The target is a RING-type E3 ubiquitin transferase from Brassica.

Target sequence: MYRFFFQVPDYLCCNITLEIFRDPVISPSGVTCERAAILEHINKVGKFDPITREKLDPSKLVPNLAIKEAVAAYLERHVWAYKVGS

Starting binder sequence: QKKLLTRARAKRALRRVLKAVSPEDASDFIYYTHKVLKNPEAFRKFLKLAAAGDVDGLAALAKEVAPEVELKHGREIHEKMVEFVKEELAQ

Every structure and every effect on binding described here is computed by a prediction model, and none is measured.

Problem: The starting binder is the first reference, the design against which a mutant is judged. Its Leu18, in helix 1, only grazes target Ile16. What does p.Leu18Tyr do?

Solution: Predicted affinity is essentially unchanged, and the reference stays. The larger ring settles against target Ile16, and binder Tyr31 picks up target Ile51, but these contacts bring no clear advantage.

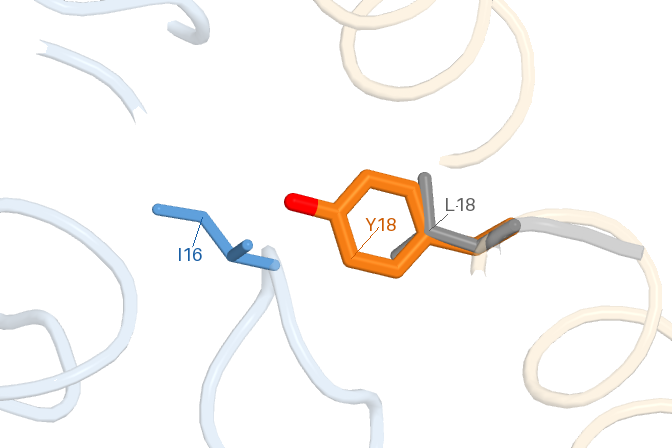
The p.Leu18Tyr site beside target Ile16, with the old side chain gray, the new one orange and target residues blue. Only one of the repeated predictions is pictured each time, with dashes for its possible hydrogen bonds; the text goes by what most predictions agree on, which may be fewer bonds.

Problem: In helix 1, binder Lys11 forms a salt bridge with target Asp10 and rests on target Leu18. Binder Arg15 lies along target Thr17, Leu18 and Glu19, bonding to the Leu18 backbone and pairing with the Glu19 charge. Binder Val69, in a loop, brushes target Arg53. How does p.Lys11Arg/p.Arg15Glu/p.Val69Leu fare?

Solution: The mutant is far less likely to bind, by the model, and is discarded. No reliable complex emerges. Placing a glutamate opposite target Glu19 plausibly turns attraction into repulsion, though the three mutations cannot be separated.

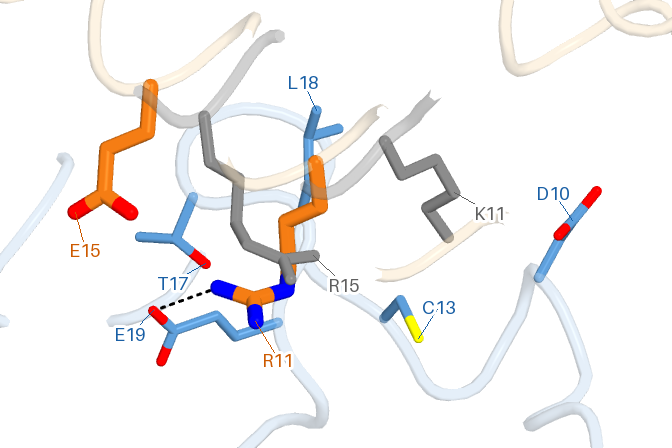
Mutations p.Lys11Arg/p.Arg15Glu with target Asp10, Cys13, Thr17, Leu18 and Glu19.

Problem: In helix 2, binder Ser27 sits against target Phe48. Binder Ala8 and Thr33 have no lasting contact with the target. What follows from p.Ala8Met/p.Ser27Arg/p.Thr33Arg?

Solution: Predicted affinity increases, and this mutant becomes the reference. Arg27 stretches across target His41, Phe48 and Pro50, despite the nearby positive charge of target Arg53. Arg33 hydrogen-bonds to the backbone of target Asn15 and Ile16 and leans on target Leu18. Binder Tyr31 gains target Ile51, while binder Leu14 eases off target Leu18. Met8 makes no stable contact, so the long arginines are the likelier contributors.

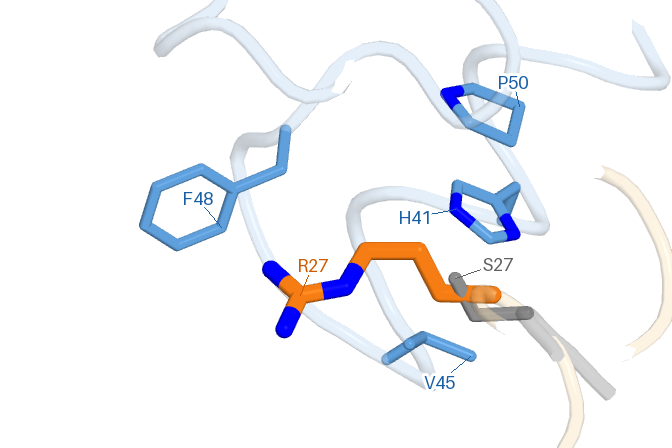
Mutation p.Ser27Arg with target His41, Val45, Phe48 and Pro50.

Problem: Binder Val21 lies in the loop between helices 1 and 2, without a persistent target contact. Does p.Val21Ala matter?

Solution: Predicted affinity holds about level, so the reference is kept. Alanine does not engage the target either, and the two lost methyl groups seem dispensable.

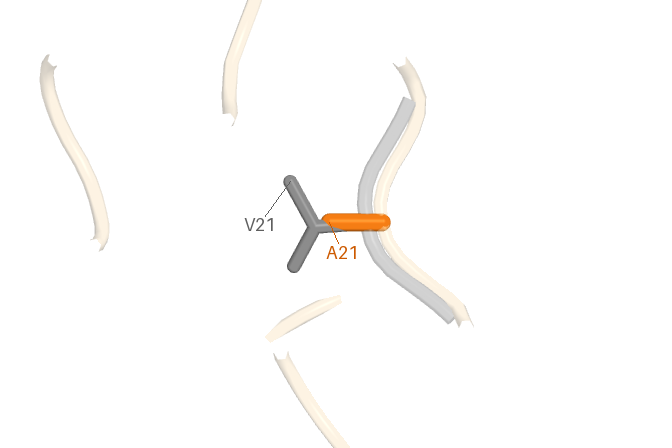
The p.Val21Ala site, with no target residue near enough to draw.

Problem: Binder Arg33 bonds to the backbone of target Asn15 and Ile16 and touches target Leu18. What happens with p.Arg33Lys, which keeps the charge?

Solution: This mutation is predicted to impair binding severely and is dropped. The model cannot place the binder with confidence. Charge alone is evidently insufficient: lysine is shorter and lacks the flat guanidinium group that can donate hydrogen bonds to neighbouring carbonyls at once.

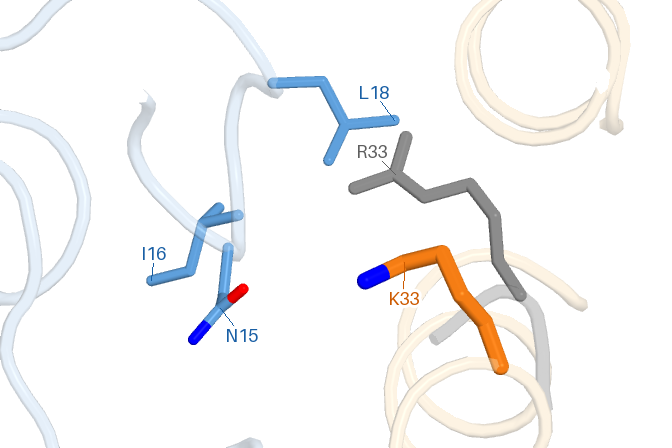
Mutation p.Arg33Lys with target Asn15, Ile16 and Leu18.

Problem: The same Arg33 combines backbone hydrogen bonds with a nonpolar contact to target Leu18. How does the small, hydrophobic p.Arg33Val compare?

Solution: Predicted affinity is much lower, and arginine stays. Again there is no dependable binding mode. Valine's side chain cannot make hydrogen bonds, which fits a role for arginine's polar tip. Yet the starting binder docks with threonine here, so lost bonds may not be the whole explanation.

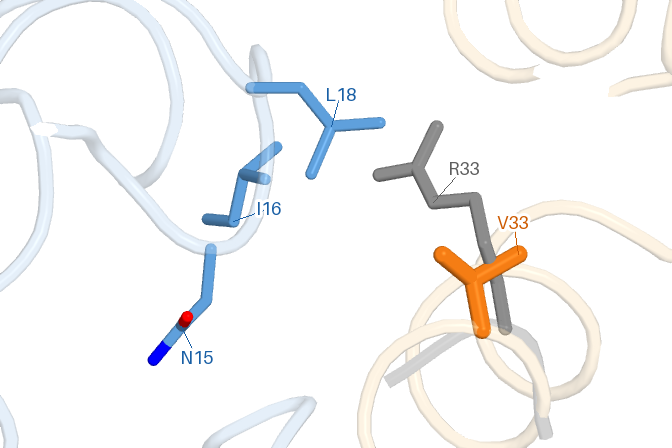
Mutation p.Arg33Val with target Asn15, Ile16 and Leu18.

Problem: Binder Leu4 touches target Gln7, binder Lys11 meets target Asp10 and Leu18, binder His34 rests on target Ile51, and binder Val69 skims target Arg53. What is the effect of p.Leu4Trp/p.Lys11Met/p.His34Ile/p.Val69Asp?

Solution: The mutant is greatly inferior by the score and is set aside. Its position on the target is uncertain. Methionine cannot keep the salt bridge, and tryptophan and isoleucine reshape two contact points, but any of the four mutations could be responsible.

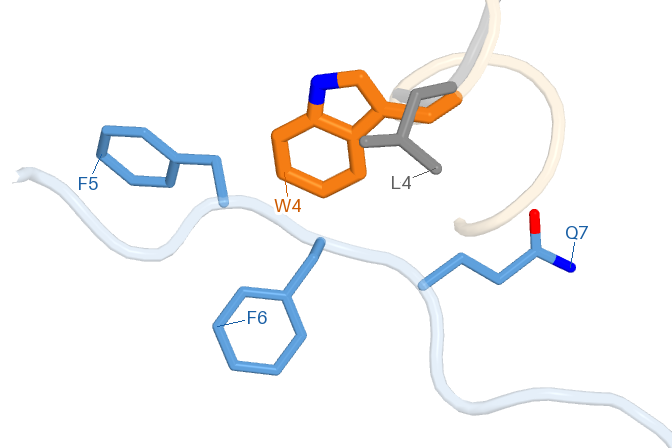
Mutation p.Leu4Trp, overlaid on the reference pose, with target Phe5, Phe6 and Gln7.

Problem: Binder Tyr31, in helix 2, lies against target Ile51 and Arg53. What does a larger aromatic ring, p.Tyr31Trp, do here?

Solution: Predicted affinity decreases sharply, so tyrosine is retained. Trp31 keeps target Ile51 but loses Arg53. Binder Arg27 also leaves target His41, although binder Leu18 moves onto target Ile16. The indole probably fits this site differently enough to shift neighbouring contacts.

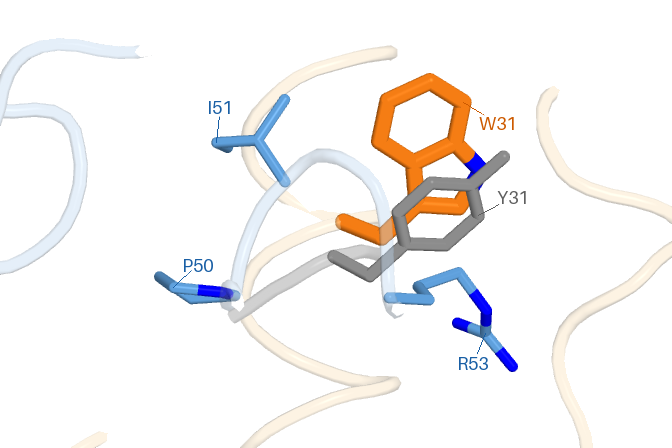
Mutation p.Tyr31Trp with target Pro50, Ile51 and Arg53.

Problem: Binder Leu14 just reaches target Leu18. Binder Arg15 covers target Thr17 to Glu19 and bonds to the Leu18 backbone, while binder Asp28 forms a salt bridge with target Arg53. How does p.Leu14Phe/p.Arg15Lys/p.Asp28Glu perform?

Solution: Predicted affinity scarcely moves, and the reference stands. Phe14 remains marginal, and Glu28 preserves the salt bridge. Lys15 gives up target Thr17 and the backbone bond but pairs with target Glu19. Keeping both charges may be why the set is tolerated.

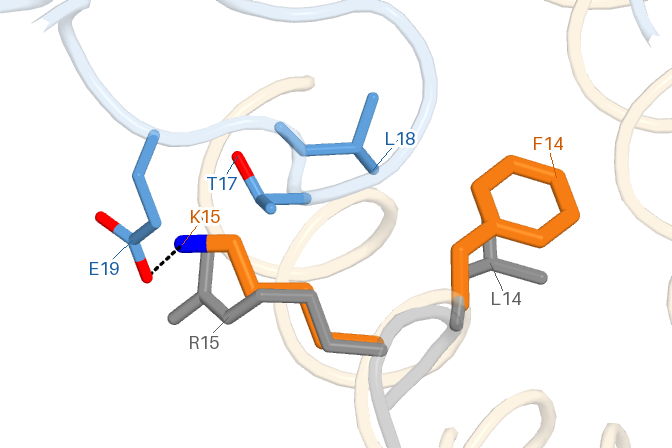
Mutations p.Leu14Phe/p.Arg15Lys with target Thr17, Leu18 and Glu19.

Problem: Binder Leu14, Leu18 and Glu68 lightly touch target Leu18, Ile16 and Arg53, respectively. Binder Leu37, in helix 2, sits firmly against target Leu18. What comes of p.Leu14Met/p.Leu18Ile/p.Leu37Asp/p.Glu68Lys?

Solution: Binding is far less likely, by the model, and none of these mutations is kept. No convincing complex forms. Asp37 is the main suspect, since it puts a charge where two leucines met, but it is not tested alone.

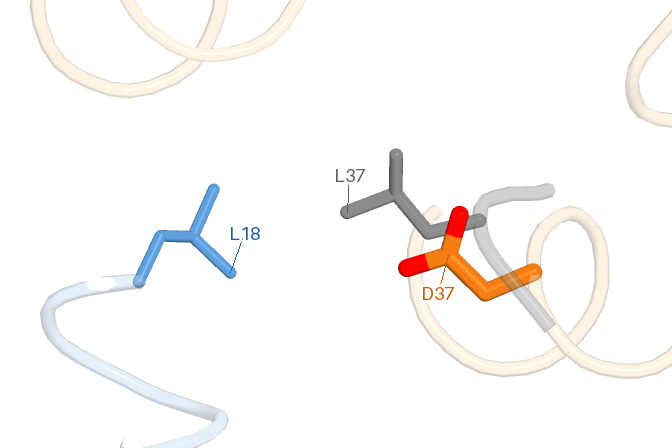
Mutation p.Leu37Asp, overlaid on the reference pose, with target Leu18.

Problem: Binder Val21 is in a loop, Ala59 in helix 4, and Gly74 and Glu83 in helix 5. None holds a contact with the target. What does p.Val21Ala/p.Ala59Arg/p.Gly74Ala/p.Glu83Arg change?

Solution: Predicted affinity is higher, making this the new reference. The new residues do not engage the target either, so contacts do not explain the gain. Alanine favors a helix more than glycine does and might steady helix 5, but that is conjecture. On its own, p.Val21Ala makes little difference.

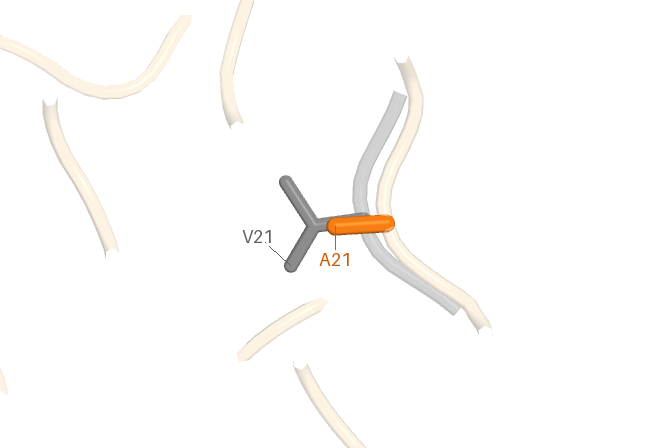
The p.Val21Ala site in this mutant, with no target residue within drawing range.

Problem: In the current reference, binder Leu18 still only grazes target Ile16. What does p.Leu18Tyr do in this background?

Solution: Here it is predicted to improve binding, and it is carried forward. Tyr18 presses on target Ile16 and His41, hydrogen-bonds to His41, and uses its backbone to bond with target Lys44. The backbones of binder Lys19 and Ala21 also engage Lys44.

Helix 1 trades contacts in return. Binder Lys11 swaps its salt bridge to target Asp10 for a bond to the target Leu18 backbone, binder Leu4 leaves target Gln7, and binder Arg15 leaves target Leu18. Since the same mutation is neutral in the starting binder, the intervening mutations probably allow this fit.

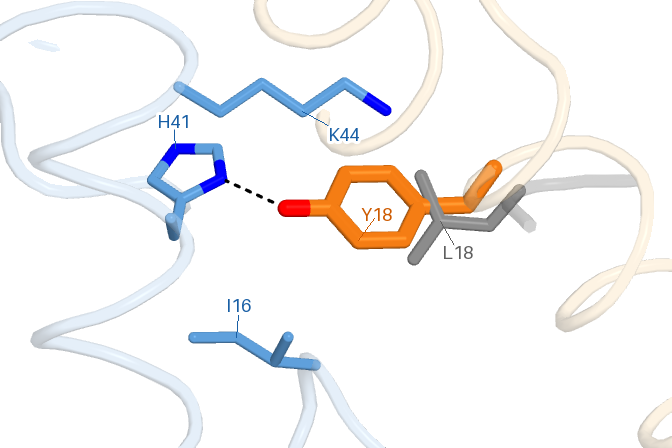
Mutation p.Leu18Tyr with target Ile16, His41 and Lys44.

Problem: Binder Lys11 and Arg15 now lie against target Leu18 and Thr17, respectively, and bond to their backbones. The backbone of binder Ala21 bonds to target Lys44, and binder Leu37 contacts target Leu18. How does p.Lys11Phe/p.Arg15Asn/p.Ala21Glu/p.Leu37Trp fare?

Solution: Predicted affinity decreases steeply, and the reference remains. The model finds no trustworthy arrangement. Phenylalanine has no side-chain donor, asparagine has a short reach, and tryptophan may crowd target Leu18, but their individual effects are unknown.

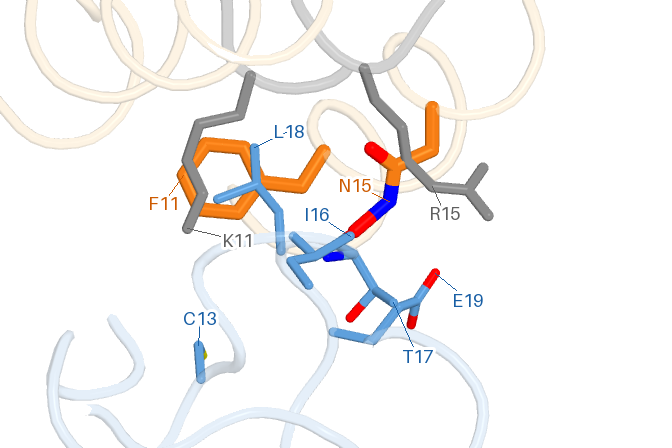
Mutations p.Lys11Phe/p.Arg15Asn with target Cys13, Ile16, Thr17, Leu18 and Glu19.

Problem: Binder Arg27 now rests on target Val45 and Phe48 and makes backbone-mediated hydrogen bonds with target Arg53, close to its like charge. What is the result of the uncharged p.Arg27Met?

Solution: The mutant is inferior by the score and is not adopted. Met27 contacts target His41 and Phe48 but loses Val45 and the bonds to Arg53. Binder Tyr18 and Ile30 stop packing against target His41, and binder Lys19 releases target Lys44, though binder Met8 gains target Phe4. Arginine's hydrogen bonds and reach seem to outweigh any repulsion.

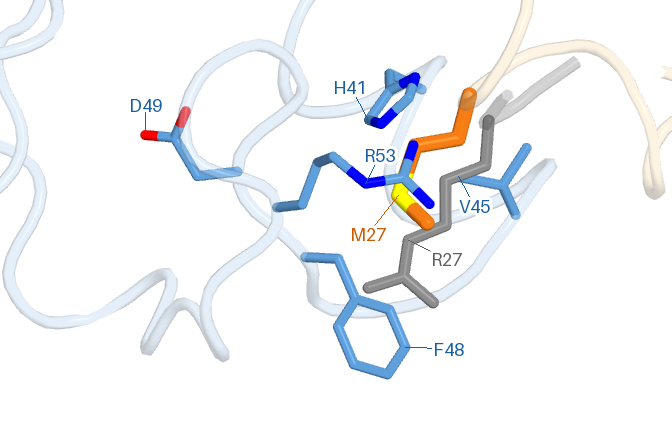
Mutation p.Arg27Met with target His41, Val45, Phe48, Asp49 and Arg53.

Problem: Binder Tyr18 engages target Ile16, His41 and Lys44. Binder Arg27 spans target Val45, Phe48 and Arg53, and binder Arg33 holds target Asn15, Ile16 and Leu18. Binder Glu70, in a loop, has no stable target contact. What does p.Tyr18Leu/p.Arg27Ser/p.Arg33Thr/p.Glu70Asp do?

Solution: Predicted affinity is far lower, and the mutant is rejected. Leu18 merely brushes target Ile16, Ser27 keeps only target Phe48, and Thr33 only target Leu18, while Asp70 stays clear. The bonds to target Lys44 vanish, and binder Lys11 returns to target Asp10. Restoring three starting residues removes much of the hydrogen-bond network, the likely cause.

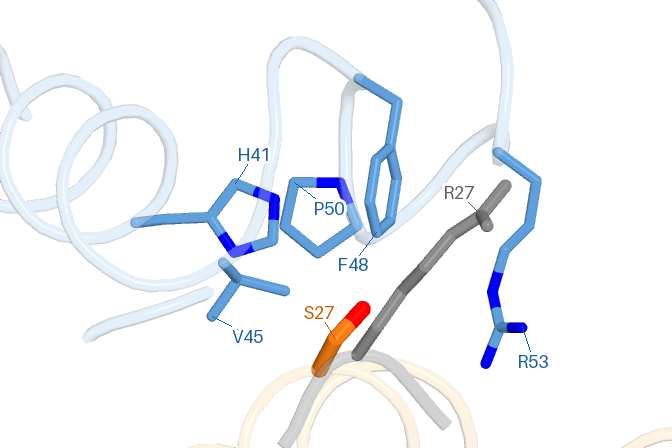
Mutation p.Arg27Ser with target His41, Val45, Phe48, Pro50 and Arg53.

Problem: Binder Tyr31 still lies against target Ile51 and Arg53. How does a flexible side chain, p.Tyr31Met, compare?

Solution: It is predicted to impair binding strongly, so Tyr31 stays. Met31 touches both target residues, and binder Met8 gains target Phe4. However, binder Tyr18 no longer packs against target His41, and binder Arg27 loses target Phe48 and a bond to Arg53. Together with the tryptophan result, this suggests that tyrosine's particular shape helps position the surrounding interface.

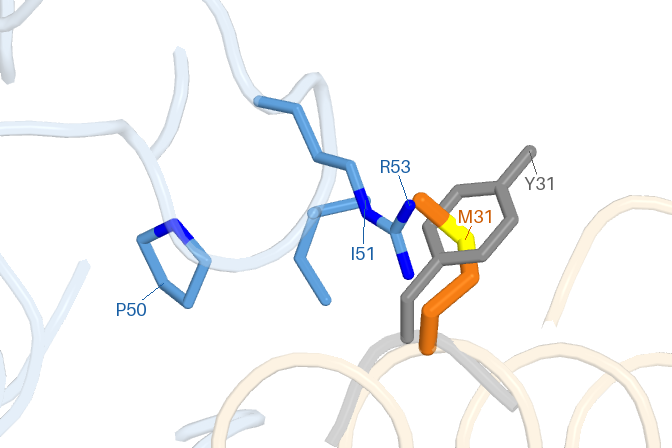
Mutation p.Tyr31Met with target Pro50, Ile51 and Arg53.

Problem: Binder Arg12, in helix 1, has no lasting target contact. Binder Tyr18 meets target Ile16, His41 and Lys44, binder Arg27 meets target Val45, Phe48 and Arg53, and binder Leu37 meets target Leu18. What follows from p.Arg12Pro/p.Tyr18Arg/p.Arg27Glu/p.Leu37Phe?

Solution: The mutant is much less likely to bind, by the model, and is discarded. It has no well-defined placement. Proline may break helix 1, Arg18 would bring a positive charge near target Lys44, and Glu27 lacks arginine's donors. No single cause can be assigned.

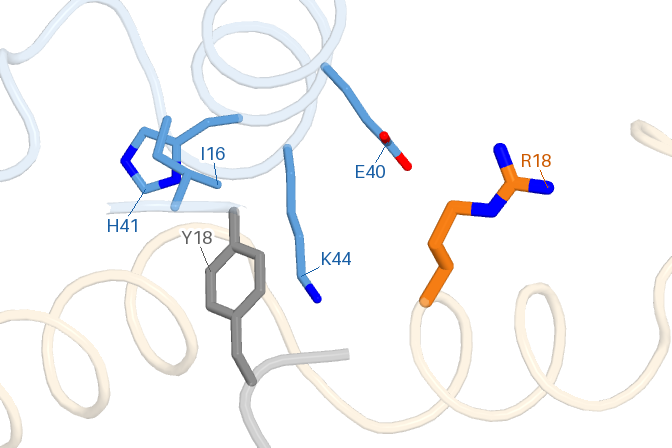
Mutation p.Tyr18Arg, overlaid on the reference pose, with target Ile16, Glu40, His41 and Lys44.

The best design overall carries p.Ala8Met/p.Leu18Tyr/p.Val21Ala/p.Ser27Arg/p.Thr33Arg/p.Ala59Arg/p.Gly74Ala/p.Glu83Arg. Its predicted affinity is far higher than that of the starting binder, and its interface is modelled with confidence.

Final binder sequence: QKKLLTRMRAKRALRRVYKAASPEDARDFIYYRHKVLKNPEAFRKFLKLAAAGDVDGLRALAKEVAPEVELKHAREIHEKMVRFVKEELAQ

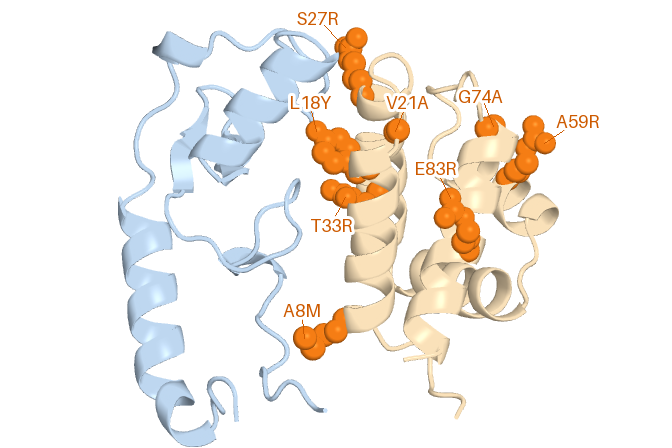
The final complex, with the target pale blue, the binder pale orange and side chains that differ from the start as orange spheres.

Against this target, the predictions favor side chains that both cover nonpolar surface and donate hydrogen bonds. Binder helix 2 carries much of the interface: Arg27 spans target Val45, Phe48 and Arg53, Tyr31 lies on target Ile51 and Arg53, and Arg33 reaches the backbone of target Asn15 and Ile16. Around them, binder Ile30 covers target Ile16, His41 and Pro50, His34 rests on target Ile51, Leu37 meets target Leu18, and acidic Asp28 pairs with target Arg53.

In helix 1, the predictions favor Tyr18 against target Ile16 and His41, provided the background lets the nearby binder backbone engage target Lys44. Basic residues suit binder positions 7, 11 and 15, facing target Asp10 and the stretch from Thr17 to Glu19.

The clearest things to avoid, by the model, are lysine or valine at binder position 33, tryptophan or methionine at 31, and methionine at 27. Evidence from combined mutants also argues, less firmly, against acids at 15, 27 or 37, bulky rings at 37, loss of the positive charge at 11, and proline within helix 1.